# Fitting a minibinder to a monooxygenase surface

This site asks a binder to satisfy opposite charges at once. A helical stretch rich in arginine and lysine lies near an acidic loop, while a neighbouring strand offers backbone hydrogen-bonding groups and nonpolar side chains. Charged groups give up favourable contact with water when buried, so they need well-placed partners.

The target is an antibiotic biosynthesis monooxygenase from Ensifer, and the binder is a 93-residue minibinder. All structures and outcomes here are model predictions, so experiments could tell a different story.

Target sequence: MTAYNCVRFRVRPGQEERFEQLFRSAGRDFEGLRKMALSKSADGSYFSIAEWESLEAIAAARPMMKANLDTFRDTLLELSQDLGVTDPISGEAIFEMAR

Starting binder sequence: GYEELQRRLDELQDQQDHVRAEVQGVRRFLAAKAAGGDVAKVPDEFGPPSPLLAELRGASTEELEQALARLRQQNAELRAAKDETERQMAALS

Computed backbone of the complex, before any changes:
Amino acid sequence: MTAYNCVRFRVRPGQEERFEQLFRSAGRDFEGLRKMALSKSADGSYFSIAEWESLEAIAAARPMMKANLDTFRDTLLELSQDLGVTDPISGEAIFEMAR
Amino acid sequence: GYEELQRRLDELQDQQDHVRAEVQGVRRFLAAKAAGGDVAKVPDEFGPPSPLLAELRGASTEELEQALARLRQQNAELRAAKDETERQMAALS
Repeated sequence: MTAYNCVRFRVRPGQEERFEQLFRSAGRDFEGLRKMALSKSADGSYFSIAEWESLEAIAAARPMMKANLDTFRDTLLELSQDLGVTDPISGEAIFEMAR
Repeated sequence: GYEELQRRLDELQDQQDHVRAEVQGVRRFLAAKAAGGDVAKVPDEFGPPSPLLAELRGASTEELEQALARLRQQNAELRAAKDETERQMAALS
């Protein structure tokens, strides 16, 4: 069943270009990954969104996604005491529509 | 020396990543219970498998709240240890 993984980031002031370059260059040859994007909101927050074949595919990719995080971790701000530098959420699609 | 402190900092970061994943897991279990959802279907996010989270999927709200408090305390202690290690490294550079 199609699943989505979203991750929110905040980037250290002045590190935006470095973060974007490192994020872009990170390896993403993950089995079951269909599409992903990195977006920047008007308030300066970033988020990634990815469509996957399944929740299991997301789970299998987590060690490699952690390794990717480690390559750009020092460009990120901590989001809260409970979170580190990422705020992830995943779930199966319960409704899909394509144009 | 500096290399030993760097190795210590790396270890603390890995420990903190694990504890933070458990904090997020417990928070999601609590949110699922509050919404009337099924805790068994809450996915793990960005962390290695956690025996603690596996045990807590069957826990009461009170048990989850107690676990959350303990995990937040562990996270605070790890953050303090990281800060101290970084101060020691800065004194050597």

Each variant mutates the current lead, which at first is the starting binder.

## 1. E45D and F46R

Do E45D and F46R make the binder stick better to the target?

Result: No, predicted binding stays roughly where it was, and neither mutation is kept. In the binder's loop, the shorter Asp45 still hydrogen-bonds to target Ser90 and adds a backbone bond to target Arg62, but loses its packing and its bond to the Ser90 backbone. Binder Arg46 gives up phenylalanine's contacts with target Val7 and Met65 and bonds to the target's Pro88 backbone, which binder Arg28 releases. These exchanges may cancel out.

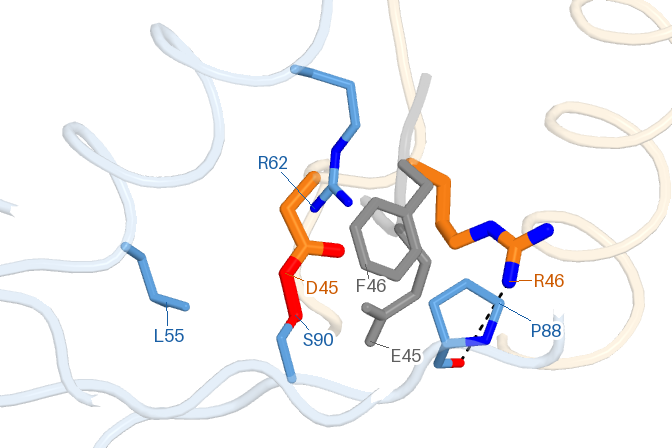
E45D and F46R near target Arg62, Pro88 and Ser90, with the old binder laid onto the new pose, old side chains gray, new ones orange and target residues blue. Dashes in these pictures mark polar contacts in a single prediction; the text counts only contacts that most of the models share.

## 2. Q24M and F46S

Judge the variant with Q24M and F46S: does binding drop?

Result: No, predicted binding climbs sharply, and this becomes the current lead. In the binder's first helix, Gln24 rests against target Leu83, whereas the flexible, nonpolar Met24 also reaches target Asp82. Binder Ser46 sheds phenylalanine's packing and only grazes target Arg62. A better fit against the target loop, less bulk in the binder loop, or both could be responsible.

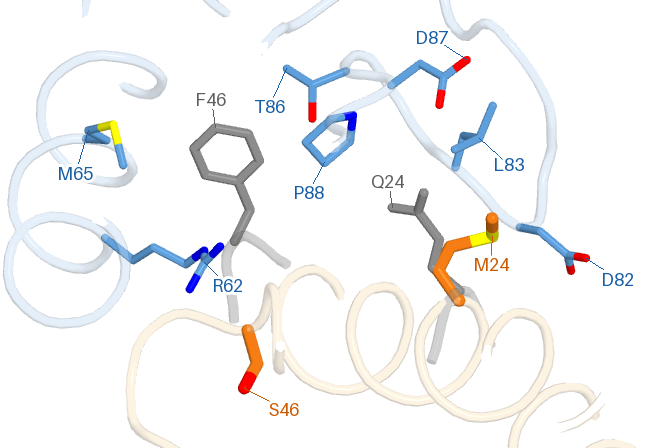
Q24M and F46S with target Arg62, Met65, Asp82, Leu83 and Pro88.

## 3. R20Q and S46E

What do R20Q and S46E do to binding?

Result: They weaken predicted binding and are dropped. Neutral Gln20, in the binder's first helix, bonds to the target's Gly84 backbone but loses arginine's links to target Glu78 and Gln81. Binder Glu46 gains a salt bridge to target Arg62 and contacts along the strand, yet binder Asp44 and Glu45 lose their bonds to that arginine. The new glutamate may simply compete with its neighbours.

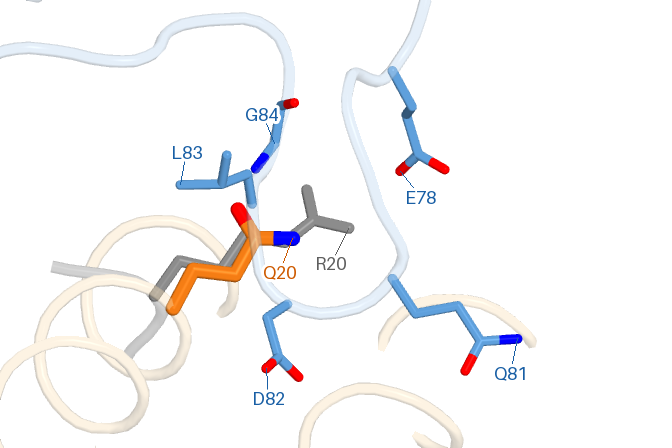
R20Q beside target Glu78, Gln81 and Gly84.

## 4. M24L and S46A

Is the variant with M24L and S46A better than the current lead, worse, or the same?

Result: Far worse in predicted binding, so the lead stands. Binder Leu24 keeps contact with target Leu83 but not Asp82, perhaps because branched leucine lacks methionine's reach. Binder Ala46 settles against target Ala59, while binder Glu45 loses its bond to the target's Ser90 backbone. Either region could account for the decline.

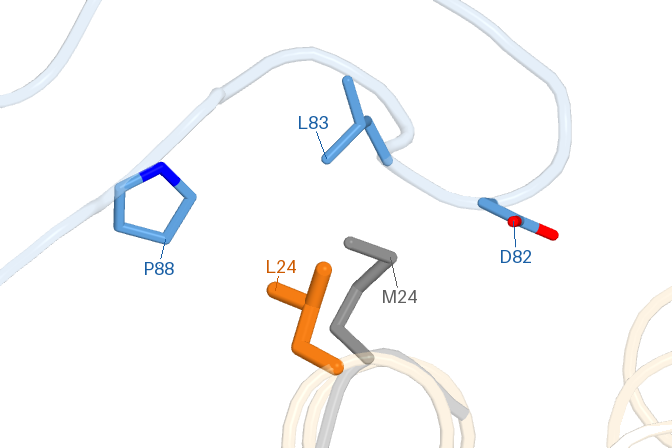
M24L beside target Asp82, Leu83 and Pro88.

## 5. R27M and E45F

What happens to affinity when R27M and E45F are introduced?

Result: Computed affinity falls steeply, and both are discarded. Met27, in the binder's first helix, touches target Asp82 but cannot replace arginine's salt bridge. Binder Phe45 lies against target Arg62, Pro88 and Ile89, without glutamate's charge pairing or its hydrogen bonds to target Ser90. Nonpolar contact appears to be a poor substitute at one or both positions.

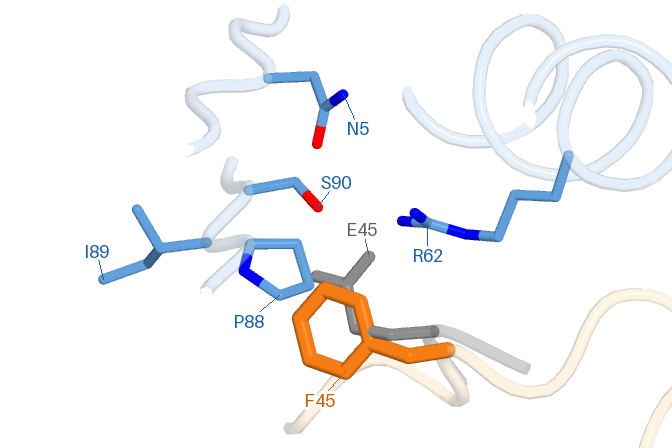
E45F among target Arg62, Pro88, Ile89 and Ser90.

## 6. V23R and E45D

If we swap in V23R and E45D, does the binder hold on any differently?

Result: Yes, it is predicted to lose much of its hold, and the lead is unchanged. In the lead, the binder's first-helix Val23 touches target Asp82, and its Glu45 spans target Arg62 and Ser90. The variant cannot be placed reliably, so crowding by arginine and aspartate's shorter reach are only possibilities. Asp45 is tolerated in the different setting of variant 1.

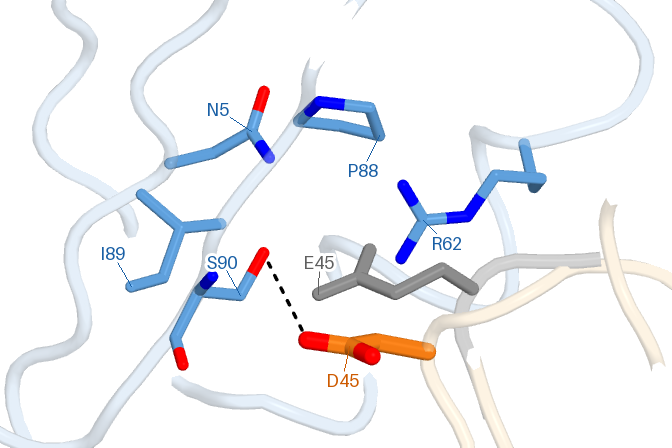
E45D near target Arg62, Ile89 and Ser90.

## 7. R72M

Does R72M make the binder stick better?

Result: No, it makes predicted binding much worse, so Arg72 stays. This residue in the binder's third helix forms a salt bridge with target Asp82. Methionine is long but uncharged, and the variant has no dependable bound arrangement. As the only mutation, it suggests that this charge pair matters.

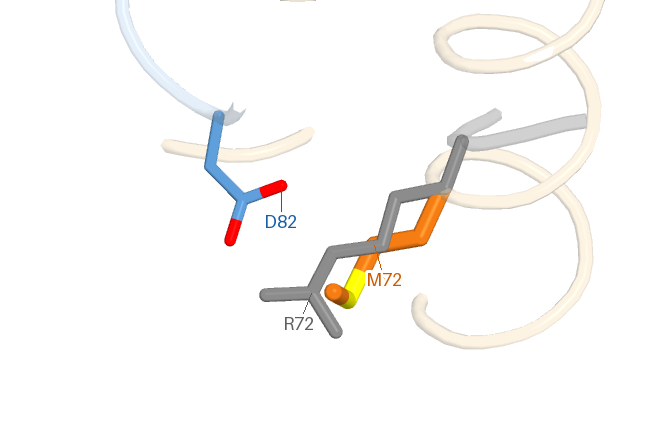
R72M with target Asp82.

## 8. Q13D and D17S

Judge Q13D together with D17S: does binding drop?

Result: Yes, modelled binding drops sharply, and neither is kept. On the lead's first helix, Gln13 leans on target Arg73, and Asp17 forms salt bridges with target Lys66 and Arg73. The variant's placement is uncertain, but an acid one helical turn away plausibly cannot serve the same partners.

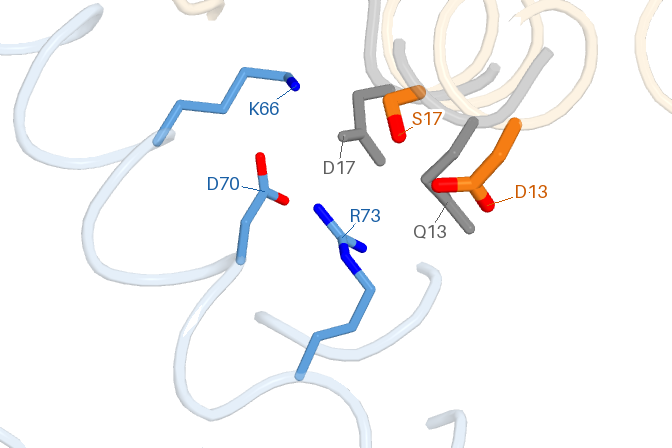
Q13D and D17S with target Lys66, Asp70 and Arg73.

## 9. R20N and N75T

What do R20N and N75T do to binding?

Result: They greatly weaken predicted binding and are set aside. In the lead, binder Arg20 pairs with target Glu78, and both it and the binder's third-helix Asn75 bond to the target's Gln81 backbone. No trustworthy complex emerges for the variant, though its shorter side chains may fail to reach this loop.

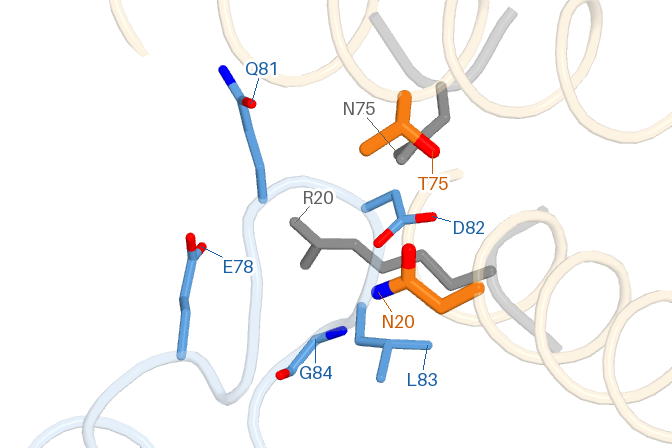
R20N and N75T with target Glu78, Gln81 and Gly84.

## 10. V23Y and E45Q

Is the variant with V23Y and E45Q better, worse, or the same?

Result: Much worse in computed binding, so the lead remains. Tyrosine may be too bulky where binder Val23 meets target Asp82. Glutamine keeps the shape of binder Glu45 but lacks the charge that pairs with target Arg62. With the variant's position unresolved, the contacts cannot separate these explanations.

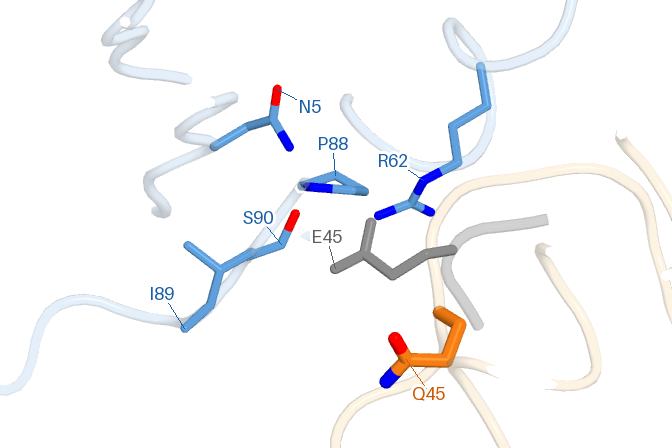
E45Q near target Arg62 and Ser90, with the variant laid onto the earlier design's pose.

## 11. G47A and N75S

What happens to affinity with G47A and N75S?

Result: Predicted affinity rises, making this the current lead. In the binder's loop, Gly47 only brushes target Arg62 and Pro63, whereas Ala47 nestles against them. Its methyl group may fill a small gap and stiffen the loop. Binder Ser75 loses asparagine's bond to the target's Gln81 backbone, though this pair alone cannot assign the credit.

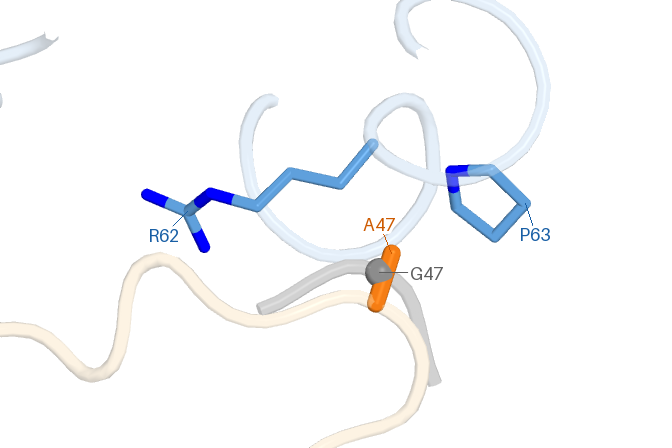
G47A beside target Arg62 and Pro63.

## 12. A47Q and R72H

With A47Q and R72H swapped in, does the binder hold on differently?

Result: Yes, its modelled hold is far weaker, and both are dropped. Binder Gln47 still meets target Arg62 and Pro63, and binder Pro43 gains contact with target Leu55. However, the binder's shorter, mostly neutral His72 scarcely reaches target Asp82. The lost salt bridge is a likely cause, given R72M, although glutamine may contribute.

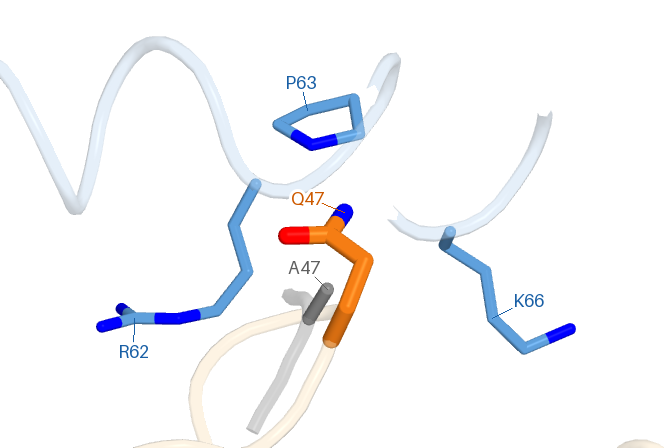
A47Q beside target Arg62, Pro63 and Lys66.

## 13. E22Q and S75N

Do E22Q and S75N make the binder stick better?

Result: No, predicted binding is about the same, so the lead keeps Glu22 and Ser75. Position 22, in the binder's first helix, makes no lasting target contact with either side chain. Binder Asn75 restores the bond to the target's Gln81 backbone without evident benefit. Unless E22Q masks an effect, this points to Ala47 as the source of the gain in variant 11.

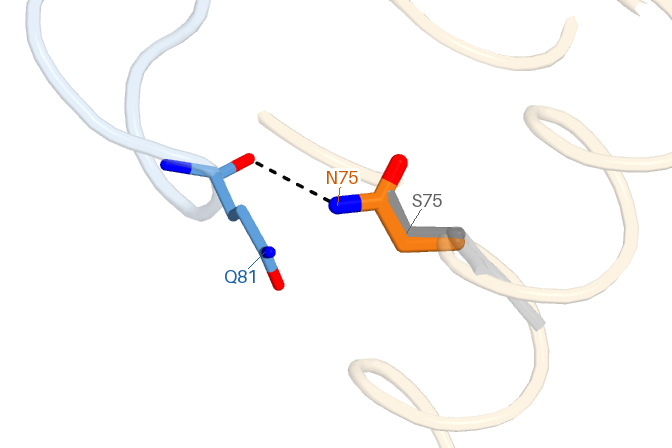
S75N with target Gln81.

## 14. D17K

Judge the D17K variant: does binding drop?

Result: Yes, computed binding drops steeply, and Asp17 is retained. Binder Asp17 sits close to the like-charged target Asp70, but also pairs with target Lys66 and Arg73. Lysine would relieve that repulsion while facing positive neighbours instead. The variant has no reliable placement, but those basic neighbours probably dominate.

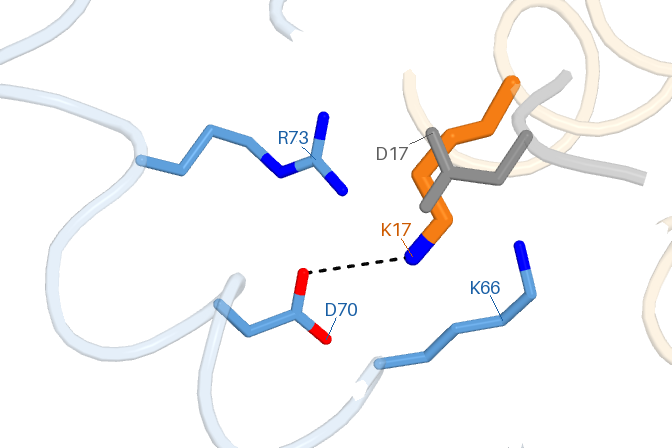
D17K with target Lys66, Asp70 and Arg73.

## 15. S46E and R72S

What do S46E and R72S do to binding?

Result: They severely weaken predicted binding, and neither is carried forward. Binder Ser46 has only a glancing contact with target Arg62 to lose, whereas replacing binder Arg72 removes a charged partner of target Asp82. The new contacts cannot be established, but the outcome matches the other Arg72 replacements.

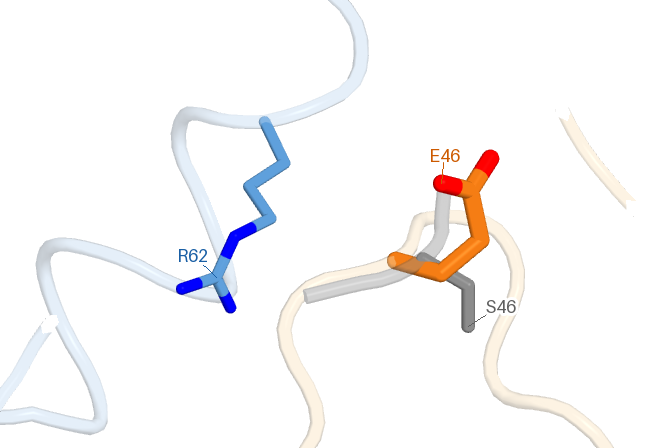
S46E with target Arg62.

## 16. D17E and E45D

Is the variant with D17E and E45D better, worse, or the same?

Result: Far worse in predicted binding, so the lead stands. Binder Glu17 preserves the salt bridges to target Lys66 and Arg73. Binder Asp45 still pairs with target Arg62 but lets go of target Ile89 and Ser90, and binder Arg28, Pro43 and Ala47 also lose contacts. Both mutations conserve charge, so length seems to matter at one or both sites.

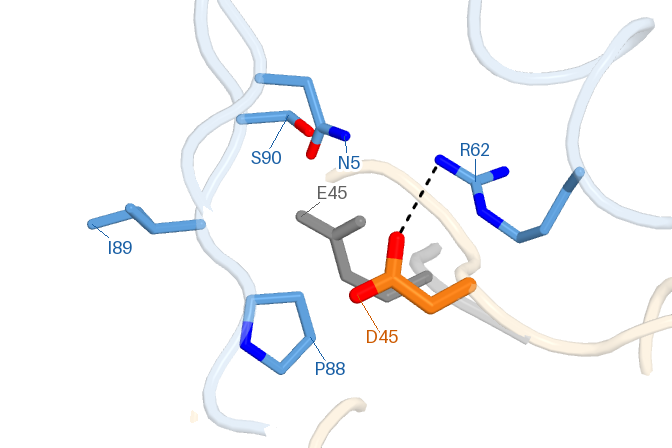
E45D among target Arg62, Pro88, Ile89 and Ser90.

## 17. R79Q

What happens to affinity when R79Q is introduced?

Result: Predicted affinity rises, and this becomes the current lead. Arg79, in the binder's third helix, forms a salt bridge with target Glu78, which Gln79 hardly reaches. Binder Pro43 also gains contact with target Leu55. The contacts do not clearly explain the improvement, though binder Arg20 already pairs with that glutamate, so another arginine may add repulsion for little return.

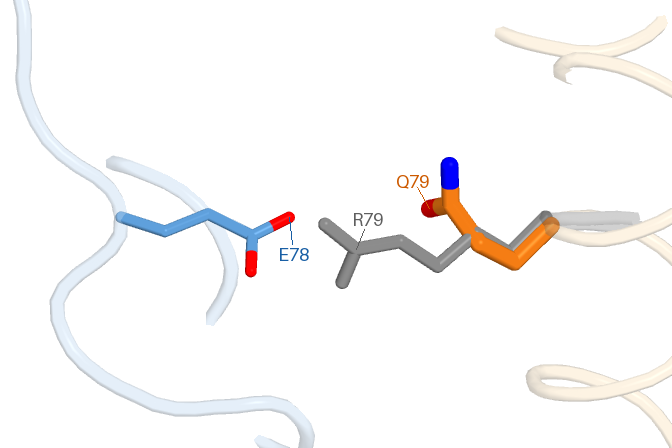
R79Q with target Glu78.

## 18. R20H and S46V

If we swap in R20H and S46V, does the binder hold on any differently?

Result: Yes, its predicted hold weakens greatly, and both are discarded. Binder Arg20 engages target Glu78, Gln81, Asp82 and Gly84, a span histidine is unlikely to match. Branched valine could also disturb the binder loop where Ser46 skims target Arg62. Without a credible bound structure, neither explanation is confirmed.

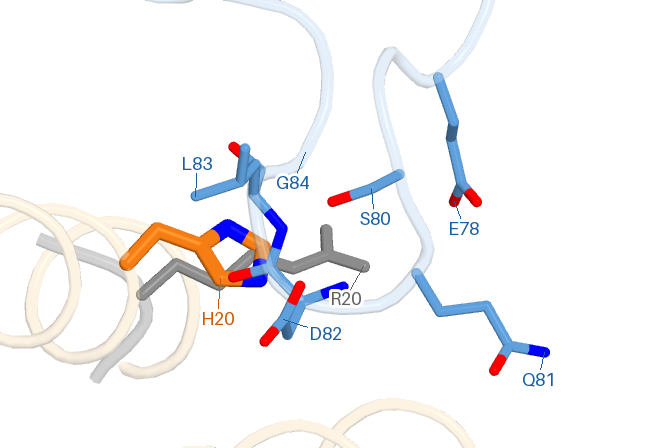
R20H with target Glu78, Gln81, Asp82 and Gly84.

## What this target wants from a binder

The best design overall is variant 17, which carries Q24M, F46S, G47A, N75S and R79Q. It is predicted to bind far better than the start, and its interface is modelled with confidence.

Final binder sequence: GYEELQRRLDELQDQQDHVRAEVMGVRRFLAAKAAGGDVAKVPDESAPPSPLLAELRGASTEELEQALARLRQQSAELQAAKDETERQMAALS

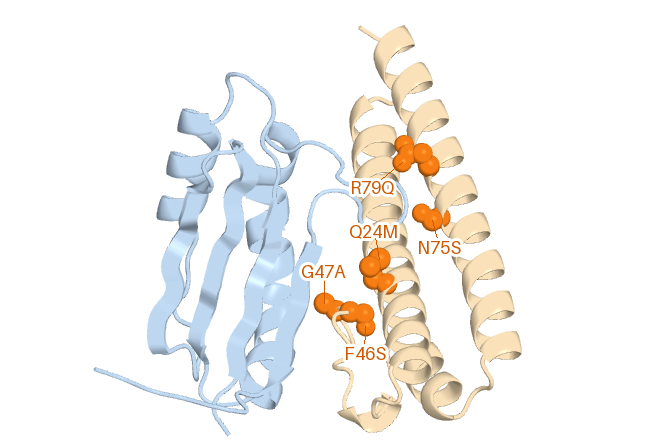
The whole final complex, with the target pale blue, the binder pale orange and side chains that differ from the start as orange spheres.

The predictions favour charges matched to each patch. Binder Asp17, accompanied by Asp14, faces the target's basic helix, while binder Arg20, Arg27 and Arg72 meet the acidic loop at target Glu78 and Asp82. Binder Glu45 has the charge and length to join target Arg62 to Ser90. Single mutations support binder Asp17 and Arg72 directly, whereas the evidence for its Arg20, Arg27 and Glu45 comes from paired changes.

Around these anchors, the favoured binder has compact valine at 23, flexible methionine at 24, small serine and alanine at 46 and 47, and neutral glutamine at 79. Position 75 appears to accept serine or asparagine.

The predictions argue against reversing the charge at 17, neutralizing or shortening the anchors and, less certainly, adding bulk at 23. They also caution against assuming that every salt bridge helps, since the binder fares better without the one from position 79.